The target was a Mov34/MPN/PAD-1 family protein from Cellulomonadaceae. Its site consisted of a helical stretch, the loops on either side and a nearby strand edge, and the starting binder was a 64-residue minibinder built on β-strands. All structures and binding outcomes here were computed, with no measured affinities behind them.

Target sequence: MTDTSPQSWTIVVPRLVLRGMLNEAAAGGCTLETGGILLGHDDEAGGSTRLTAAGAPGPHAVREPRFFLRDLNHARMLAAQAWAHDRSQWVGEWHTHPLGHPVPSELDLRSYTSHVHDPELGFRRFISVIVASTVTGELTLGGWAVDGNTVQVADVKVVE

Starting binder: MELTFLYARRDEDLDYTVYEFRDDDGNIWRIIEFRDEKGRRFLIIIIIDVDDDGRPLEIEIIPL

The predicted pose of the binder on its target:
Amino acid sequence: MTDTSPQSWTIVVPRLVLRGMLNEAAAGGCTLETGGILLGHDDEAGGSTRLTAAGAPGPHAVREPRFFLRDLNHARMLAAQAWAHDRSQWVGEWHTHPLGHPVPSELDLRSYTSHVHDPELGFRRFISVIVASTVTGELTLGGWAVDGNTVQVADVKVVE
Amino acid sequence: MELTFLYARRDEDLDYTVYEFRDDDGNIWRIIEFRDEKGRRFLIIIIIDVDDDGRPLEIEIIPL
Repeated sequence: MTDTSPQSWTIVVPRLVLRGMLNEAAAGGCTLETGGILLGHDDEAGGSTRLTAAGAPGPHAVREPRFFLRDLNHARMLAAQAWAHDRSQWVGEWHTHPLGHPVPSELDLRSYTSHVHDPELGFRRFISVIVASTVTGELTLGGWAVDGNTVQVADVKVVE
Repeated sequence: MELTFLYARRDEDLDYTVYEFRDDDGNIWRIIEFRDEKGRRFLIIIIIDVDDDGRPLEIEIIPL
């Protein structure tokens, strides 16, 4: 039997990391996008990225109903702290889509493209977790993996 | 495969153009051409199944 289909990438989200994202989403007033960087470890052979932290947006982030831009200096500090603590690396980003779908916008896709193709950043892969909400507060997660040529749906696996 | 043009739009401030086509299966092809802040140009091709709440079937990035 020959497996001719590539396996989807898995984003492994410890429940503590998920709780951090959801707390930030709730604290943000539920109508403006929020987010931050994702820190963790890639396992290329296993086809997964295990998250260790989801960064907060930082004091100078730009937050709008359909747009989010992280505070770069804050993000750099978080990455340095994560590296010092457990050698976690910057592996991607997360953000919210209030009253939306867990699918990248045109602006999200441009951002993914710019990050994964930026030689100064060195990403072989850039992951994204989008937390979408409805008017009733129902939440859905979308995982996305960007490898320079494609943006693919990634499985989001919540673990303890 | 044949693509039927639907429309195009241009954003001069952000320097990108979006084209939409429909293919023979009824899917929408959205093609975004843009230039990033460093002047690099890209196409992003999104294939959307209109019968499935707009969830993309495929998203490809093509450096130009």

Every mutation was in the binder, and residues numbered above 100 belong to the target. Each mutant was built on and compared with the reference, the best design up to that point.

The first mutant was p.Arg9Lys/p.Phe34Asp/p.Phe42Tyr. Binder Arg9 had formed a salt bridge with target Glu106, while Phe34 lay against Arg110 and Thr113, and Phe42 against Thr113 and His117. It was predicted to bind far worse, and the model could not place it reliably. Disturbing both rings around Thr113 was a plausible cause, though the three changes could not be separated.

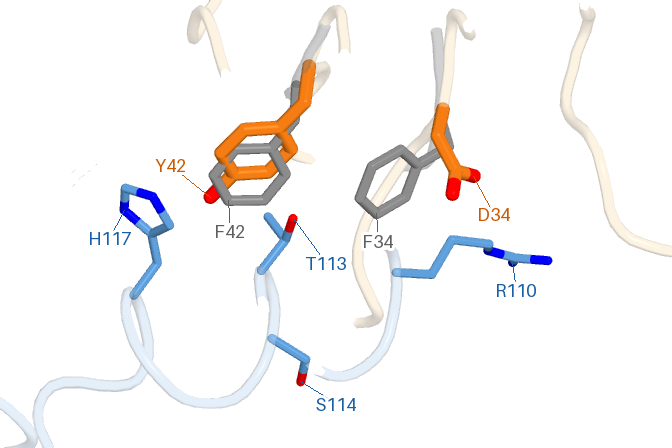
Binder p.Phe34Asp/p.Phe42Tyr near Arg110, Thr113 and His117, with old side chains gray, new ones orange and target residues blue. Dashes in these pictures mark polar contacts in a single prediction; some don't hold up in repeat predictions, and the text doesn't count them.

In p.Arg30Gln/p.Phe34His/p.Ile61Thr, Phe34 changed along with Arg30, which grazed Glu106, and Ile61, which packed against Thr113, Asn149 and Val151 and made a backbone hydrogen bond with Asn149. Predicted binding was far worse, with no dependable pose. Two hydrophobic contact residues had become more polar, and either might have been responsible.

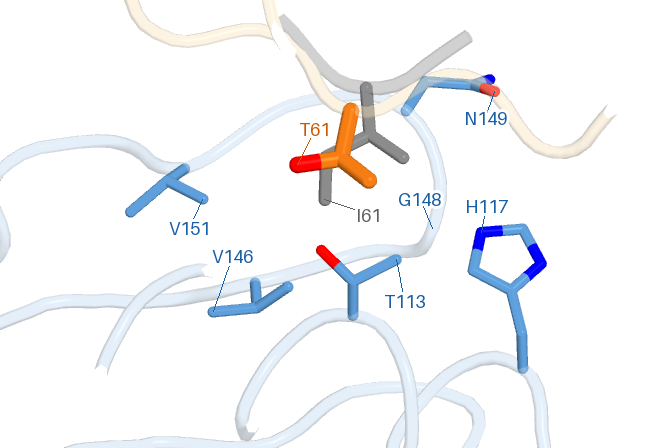
p.Ile61Thr on the reference pose, near Thr113, Asn149 and Val151.

Next, p.Phe34Tyr/p.Lys38Asn/p.Pro63Thr added a hydroxyl to the Phe34 ring, replaced the lysine that bridged to Asp118 and Glu120, and changed a proline that brushed His117. This mutant was predicted to bind far worse, and its placement was uncertain. Asparagine cannot form salt bridges, but the other mutations may also have contributed.

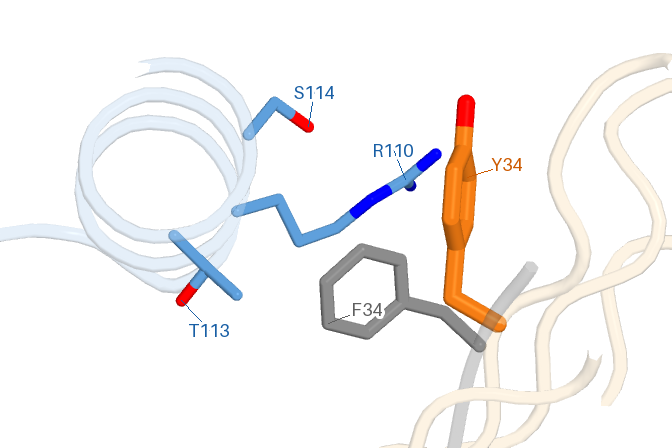
p.Phe34Tyr on the reference pose, beside Arg110, Thr113 and Ser114.

The single mutation p.Ile61Val trimmed one carbon from the side chain touching Thr113, Asn149 and Val151. It was predicted to bind worse. Valine kept the backbone hydrogen bond and the first two contacts but lost Val151, suggesting that isoleucine's extra reach mattered.

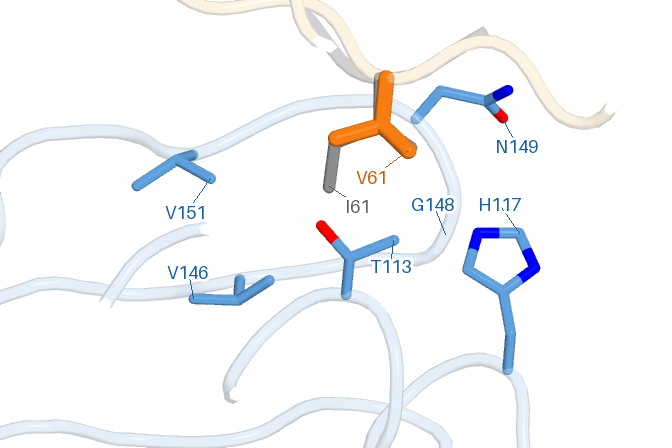
p.Ile61Val among Thr113, Asn149 and Val151.

In p.Phe34Ile/p.Arg40Phe/p.Glu60Ser, Phe34 was joined by Arg40, which packed against His117 and Asp118 and hydrogen-bonded to the His117 backbone, and by Glu60, which skimmed Asn149 and Thr150. The prediction was far worse binding, without a trustworthy complex. Phenylalanine could not supply arginine's side-chain hydrogen bond, one possible cause among several.

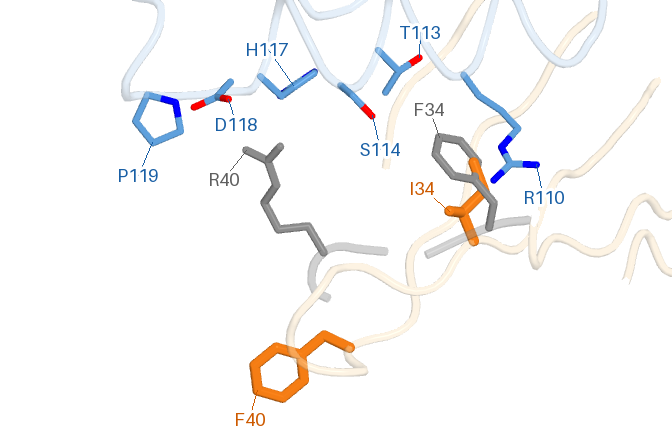
p.Phe34Ile/p.Arg40Phe on the reference pose, near Arg110, Thr113, His117 and Asp118.

The mutant p.Asp15Met/p.Tyr16Ala/p.Pro56Ile changed an aspartate with no lasting target contact, a tyrosine lightly touching Glu106 and Arg110, and a proline resting on Val103. It was predicted to bind better and became the reference. The Met15 backbone hydrogen-bonded to Arg110, Ala16 had no steady contact, and Ile56 only grazed Val103. Around target Glu106, binder Leu14 gained packing, but the Arg9 salt bridge disappeared and Asp11 brought a like charge close. The region may have settled more favorably overall, though no single mutation could be credited.

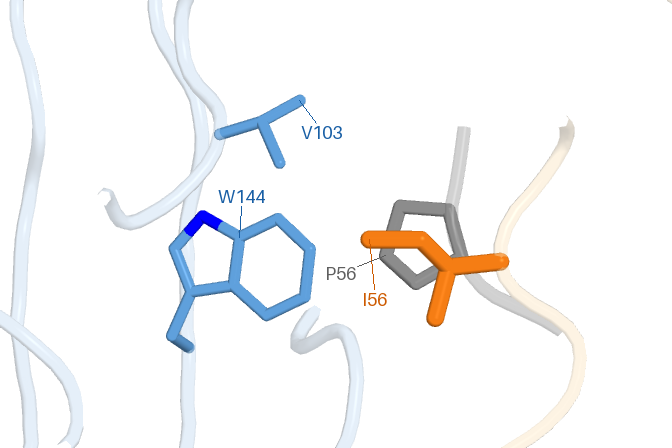
p.Pro56Ile with Val103 and Trp144.

On this background, p.Met15Leu/p.Asp36Glu/p.Phe42Ile altered the residue whose backbone bonded to Arg110, an aspartate hydrogen-bonded to Ser114, and the ring on Thr113 and His117. Binding was predicted to be far worse, and no convincing pose emerged. Losing the ring or lengthening the acid could each have spoiled the fit along the helix.

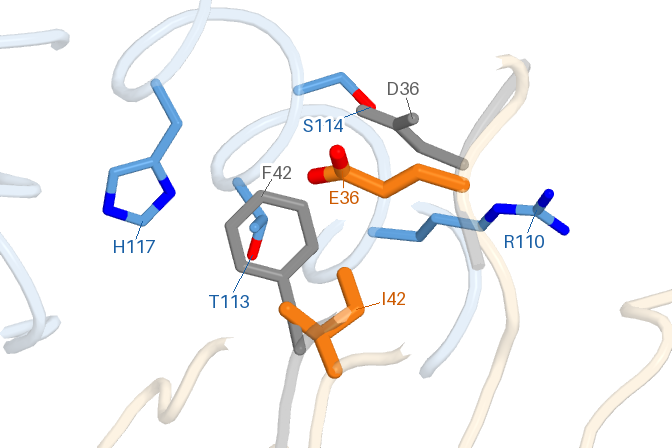
p.Asp36Glu/p.Phe42Ile near Thr113, Ser114 and His117.

With p.Ile44Leu, a side chain packed against Leu109 was swapped for its isomer. The mutant was predicted to bind far worse. Leu44 still touched Leu109, but the binder lost the Arg35 backbone hydrogen bond to Arg110 and the Ile61 contact with Val151. The different branching probably shifted how the sheet sat on the helix.

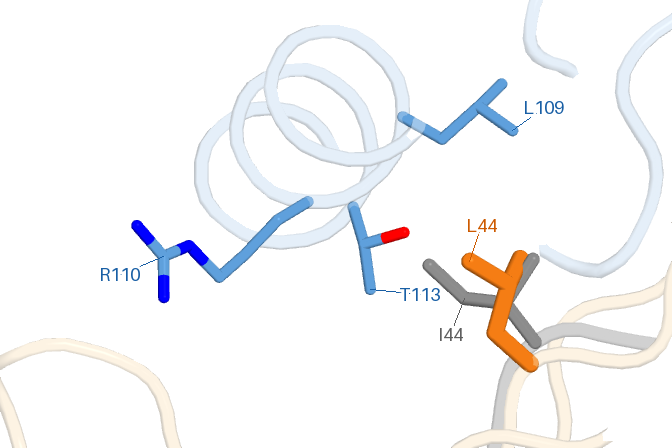
p.Ile44Leu beside Leu109, Arg110 and Thr113.

The mutation p.Ile61Glu put an acid where isoleucine met Thr113, Asn149 and Val151. Far worse binding was predicted, with no reliable placement. Partly burying a carboxylate would be costly, and together with the valine result this suggested a need for a full-sized hydrophobic side chain.

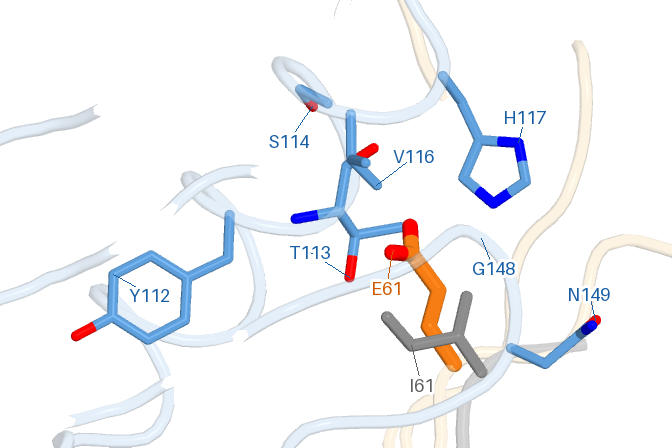
p.Ile61Glu on the reference pose, near Thr113, His117 and Asn149.

Then p.Phe42Leu exchanged the ring on Thr113 and His117 for an aliphatic group. It was predicted to bind far worse, and the model found no clear docking arrangement. Hydrophobicity alone seemed insufficient, perhaps because leucine lacked the broad, flat face of phenylalanine.

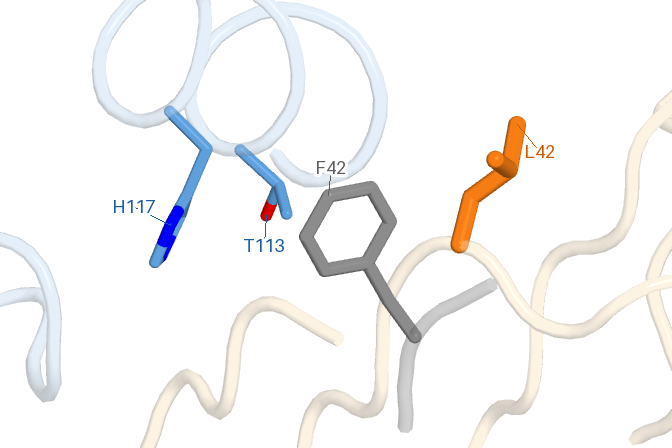
p.Phe42Leu on the reference pose, with Thr113 and His117.

In a binder loop, p.Lys38His replaced the salt-bridge partner of Asp118 and Glu120. Predicted binding was worse. Histidine made only a glancing contact with Asp118, probably because it was shorter and mostly uncharged at neutral pH.

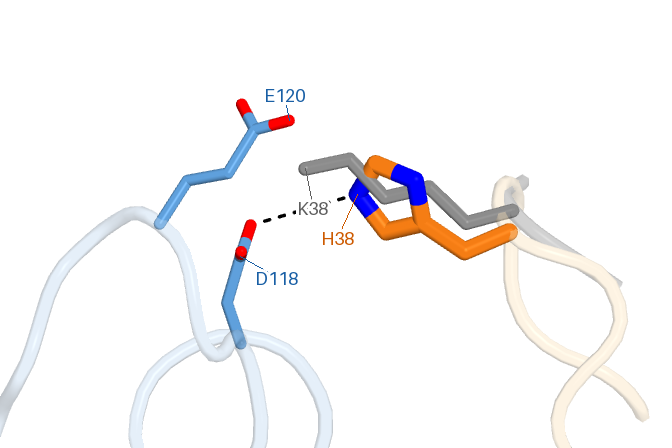
p.Lys38His with Asp118 and Glu120.

Nearby, p.Arg40Leu changed the arginine that by now hydrogen-bonded to the backbones of both Ser114 and His117 while lying against Asp118. This mutant was predicted to bind far worse and could not be positioned with confidence. Carbonyls at the end of a helix welcome positively charged donors, and leucine, like the earlier phenylalanine, offered none.

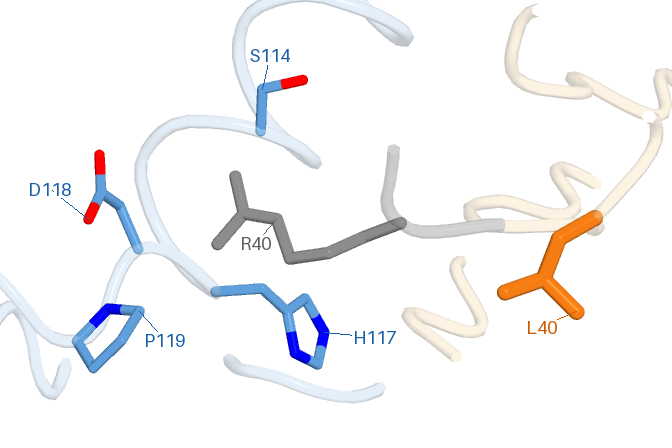
p.Arg40Leu on the reference pose, near Ser114, His117 and Asp118.

At the binder's strand edge, p.Ile59Asn replaced a residue that packed against Leu109 and Val151 and paired with the Val151 backbone. The model predicted far worse binding and left the pose in doubt. A polar amide probably suited this hydrophobic patch poorly, and asparagine also favors strands less than isoleucine does.

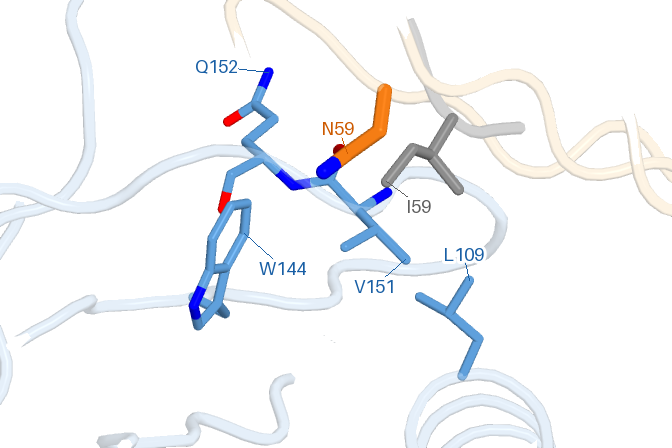
p.Ile59Asn near Leu109, Trp144 and Val151.

Its neighbor was changed by p.Glu60Ile, where glutamate had only skimmed Asn149 and Thr150. The mutant was predicted to bind better and took over as the reference. Ile60 merely brushed Asn149, so the contacts did not explain the gain. A β-branched residue may have steadied the strand carrying Ile59 and Ile61.

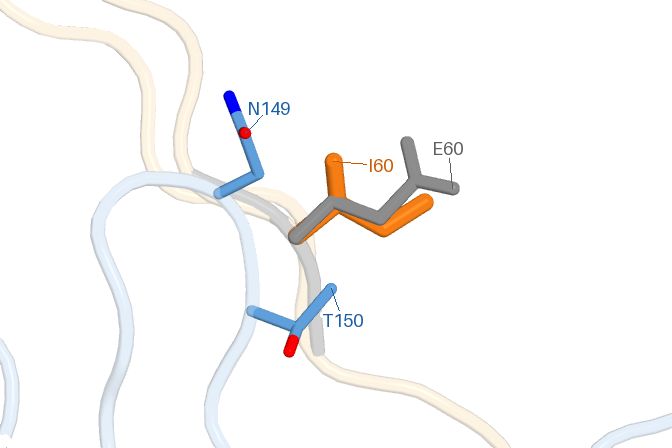
p.Glu60Ile with Asn149 and Thr150.

The mutation p.Val50Pro fell in a binder loop with no persistent target contact. Predicted binding was about the same, and the reference stayed. Proline made no steady contact either, and the loop apparently tolerated its rigidity.

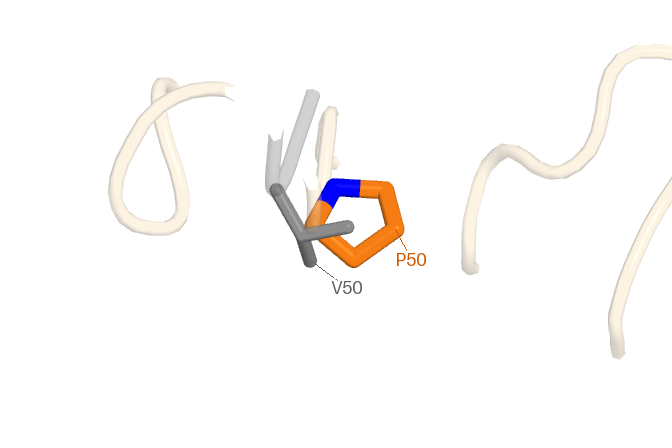
p.Val50Pro, with no target residue close enough to draw.

Tested alone, p.Phe34Asp replaced the ring lying against Arg110 and Thr113. It was predicted to bind far worse, with no credible pose. An acid might have complemented Arg110, but the position seemed to need broad nonpolar packing instead. The earlier histidine, tyrosine and isoleucine substitutions were compatible with a preference for phenylalanine, although none had been isolated.

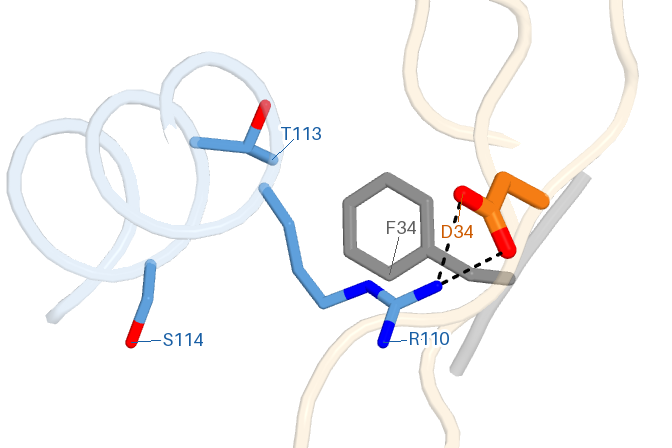
p.Phe34Asp beside Arg110, Thr113 and Ser114.

With p.Gly54Asn, a side chain was added at a position that had no regular contact with the target. Binding was predicted to be essentially unchanged, and the mutation was not kept. Asn54 also stayed clear of the interface, which probably accounted for its neutrality.

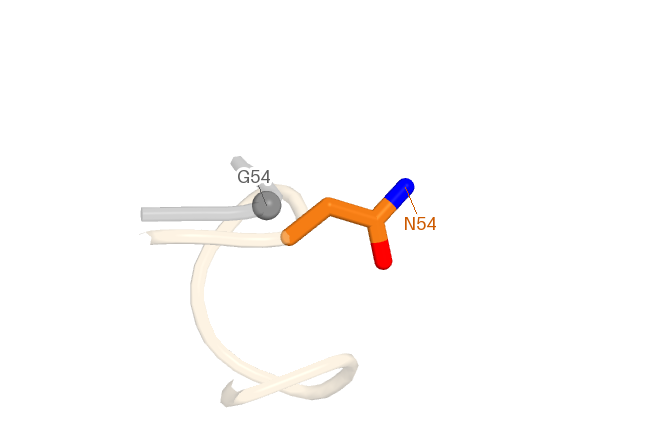
p.Gly54Asn, with no target residue within drawing range.

The mutation p.Arg41Tyr lay between binder Arg40 and Phe42, at a residue with no steady target contact of its own. It was predicted to bind worse. Tyrosine gained no contact, so the interface offered no explanation, and an effect on the binder's own sheet was only a possibility.

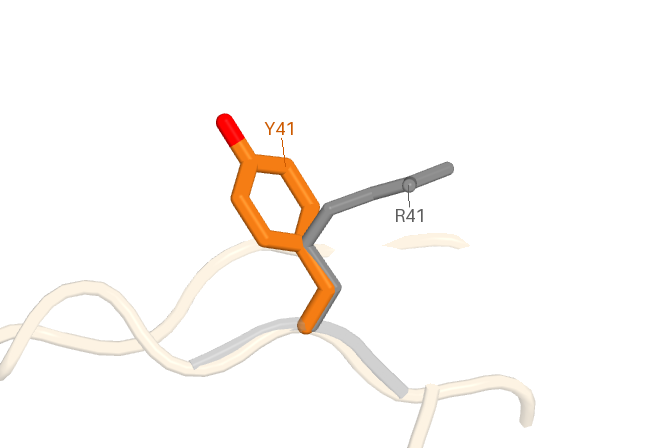
p.Arg41Tyr, with no target residue near enough to show.

The best design overall carried p.Asp15Met/p.Tyr16Ala/p.Pro56Ile/p.Glu60Ile. It was predicted to bind far better than the starting binder, with a confidently modelled interface in which binder Arg30 formed a salt bridge with Glu106.

Final binder: MELTFLYARRDEDLMATVYEFRDDDGNIWRIIEFRDEKGRRFLIIIIIDVDDDGRILEIIIIPL

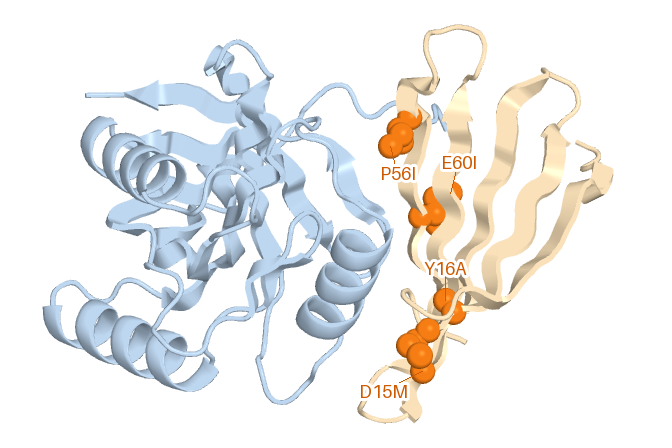
The final complex, with the target pale blue, the binder pale orange and side chains that differ from the start as orange spheres.

Against this target, the predictions favored a binder sheet that covered the helix with closely fitted hydrophobic side chains and paired its edge with the target strand. That meant phenylalanine at binder positions 34 and 42 around Arg110, Thr113 and His117, isoleucine at 44 against Leu109, and isoleucines at 59 and 61 packing on Val151 while their backbones bonded to Val151 and Asn149. At the helix end and acidic loop, they favored long basic residues, with Arg40 bonding to the backbone and Lys38 pairing with Asp118 and Glu120. They disfavored polar or charged replacements in the hydrophobic patch, loss of either basic residue, and even conservative changes of shape at 42, 44 and 61. The predicted gains came from the margins, through the combined changes at 15, 16 and 56 and isoleucine at 60, with the central side chains left intact.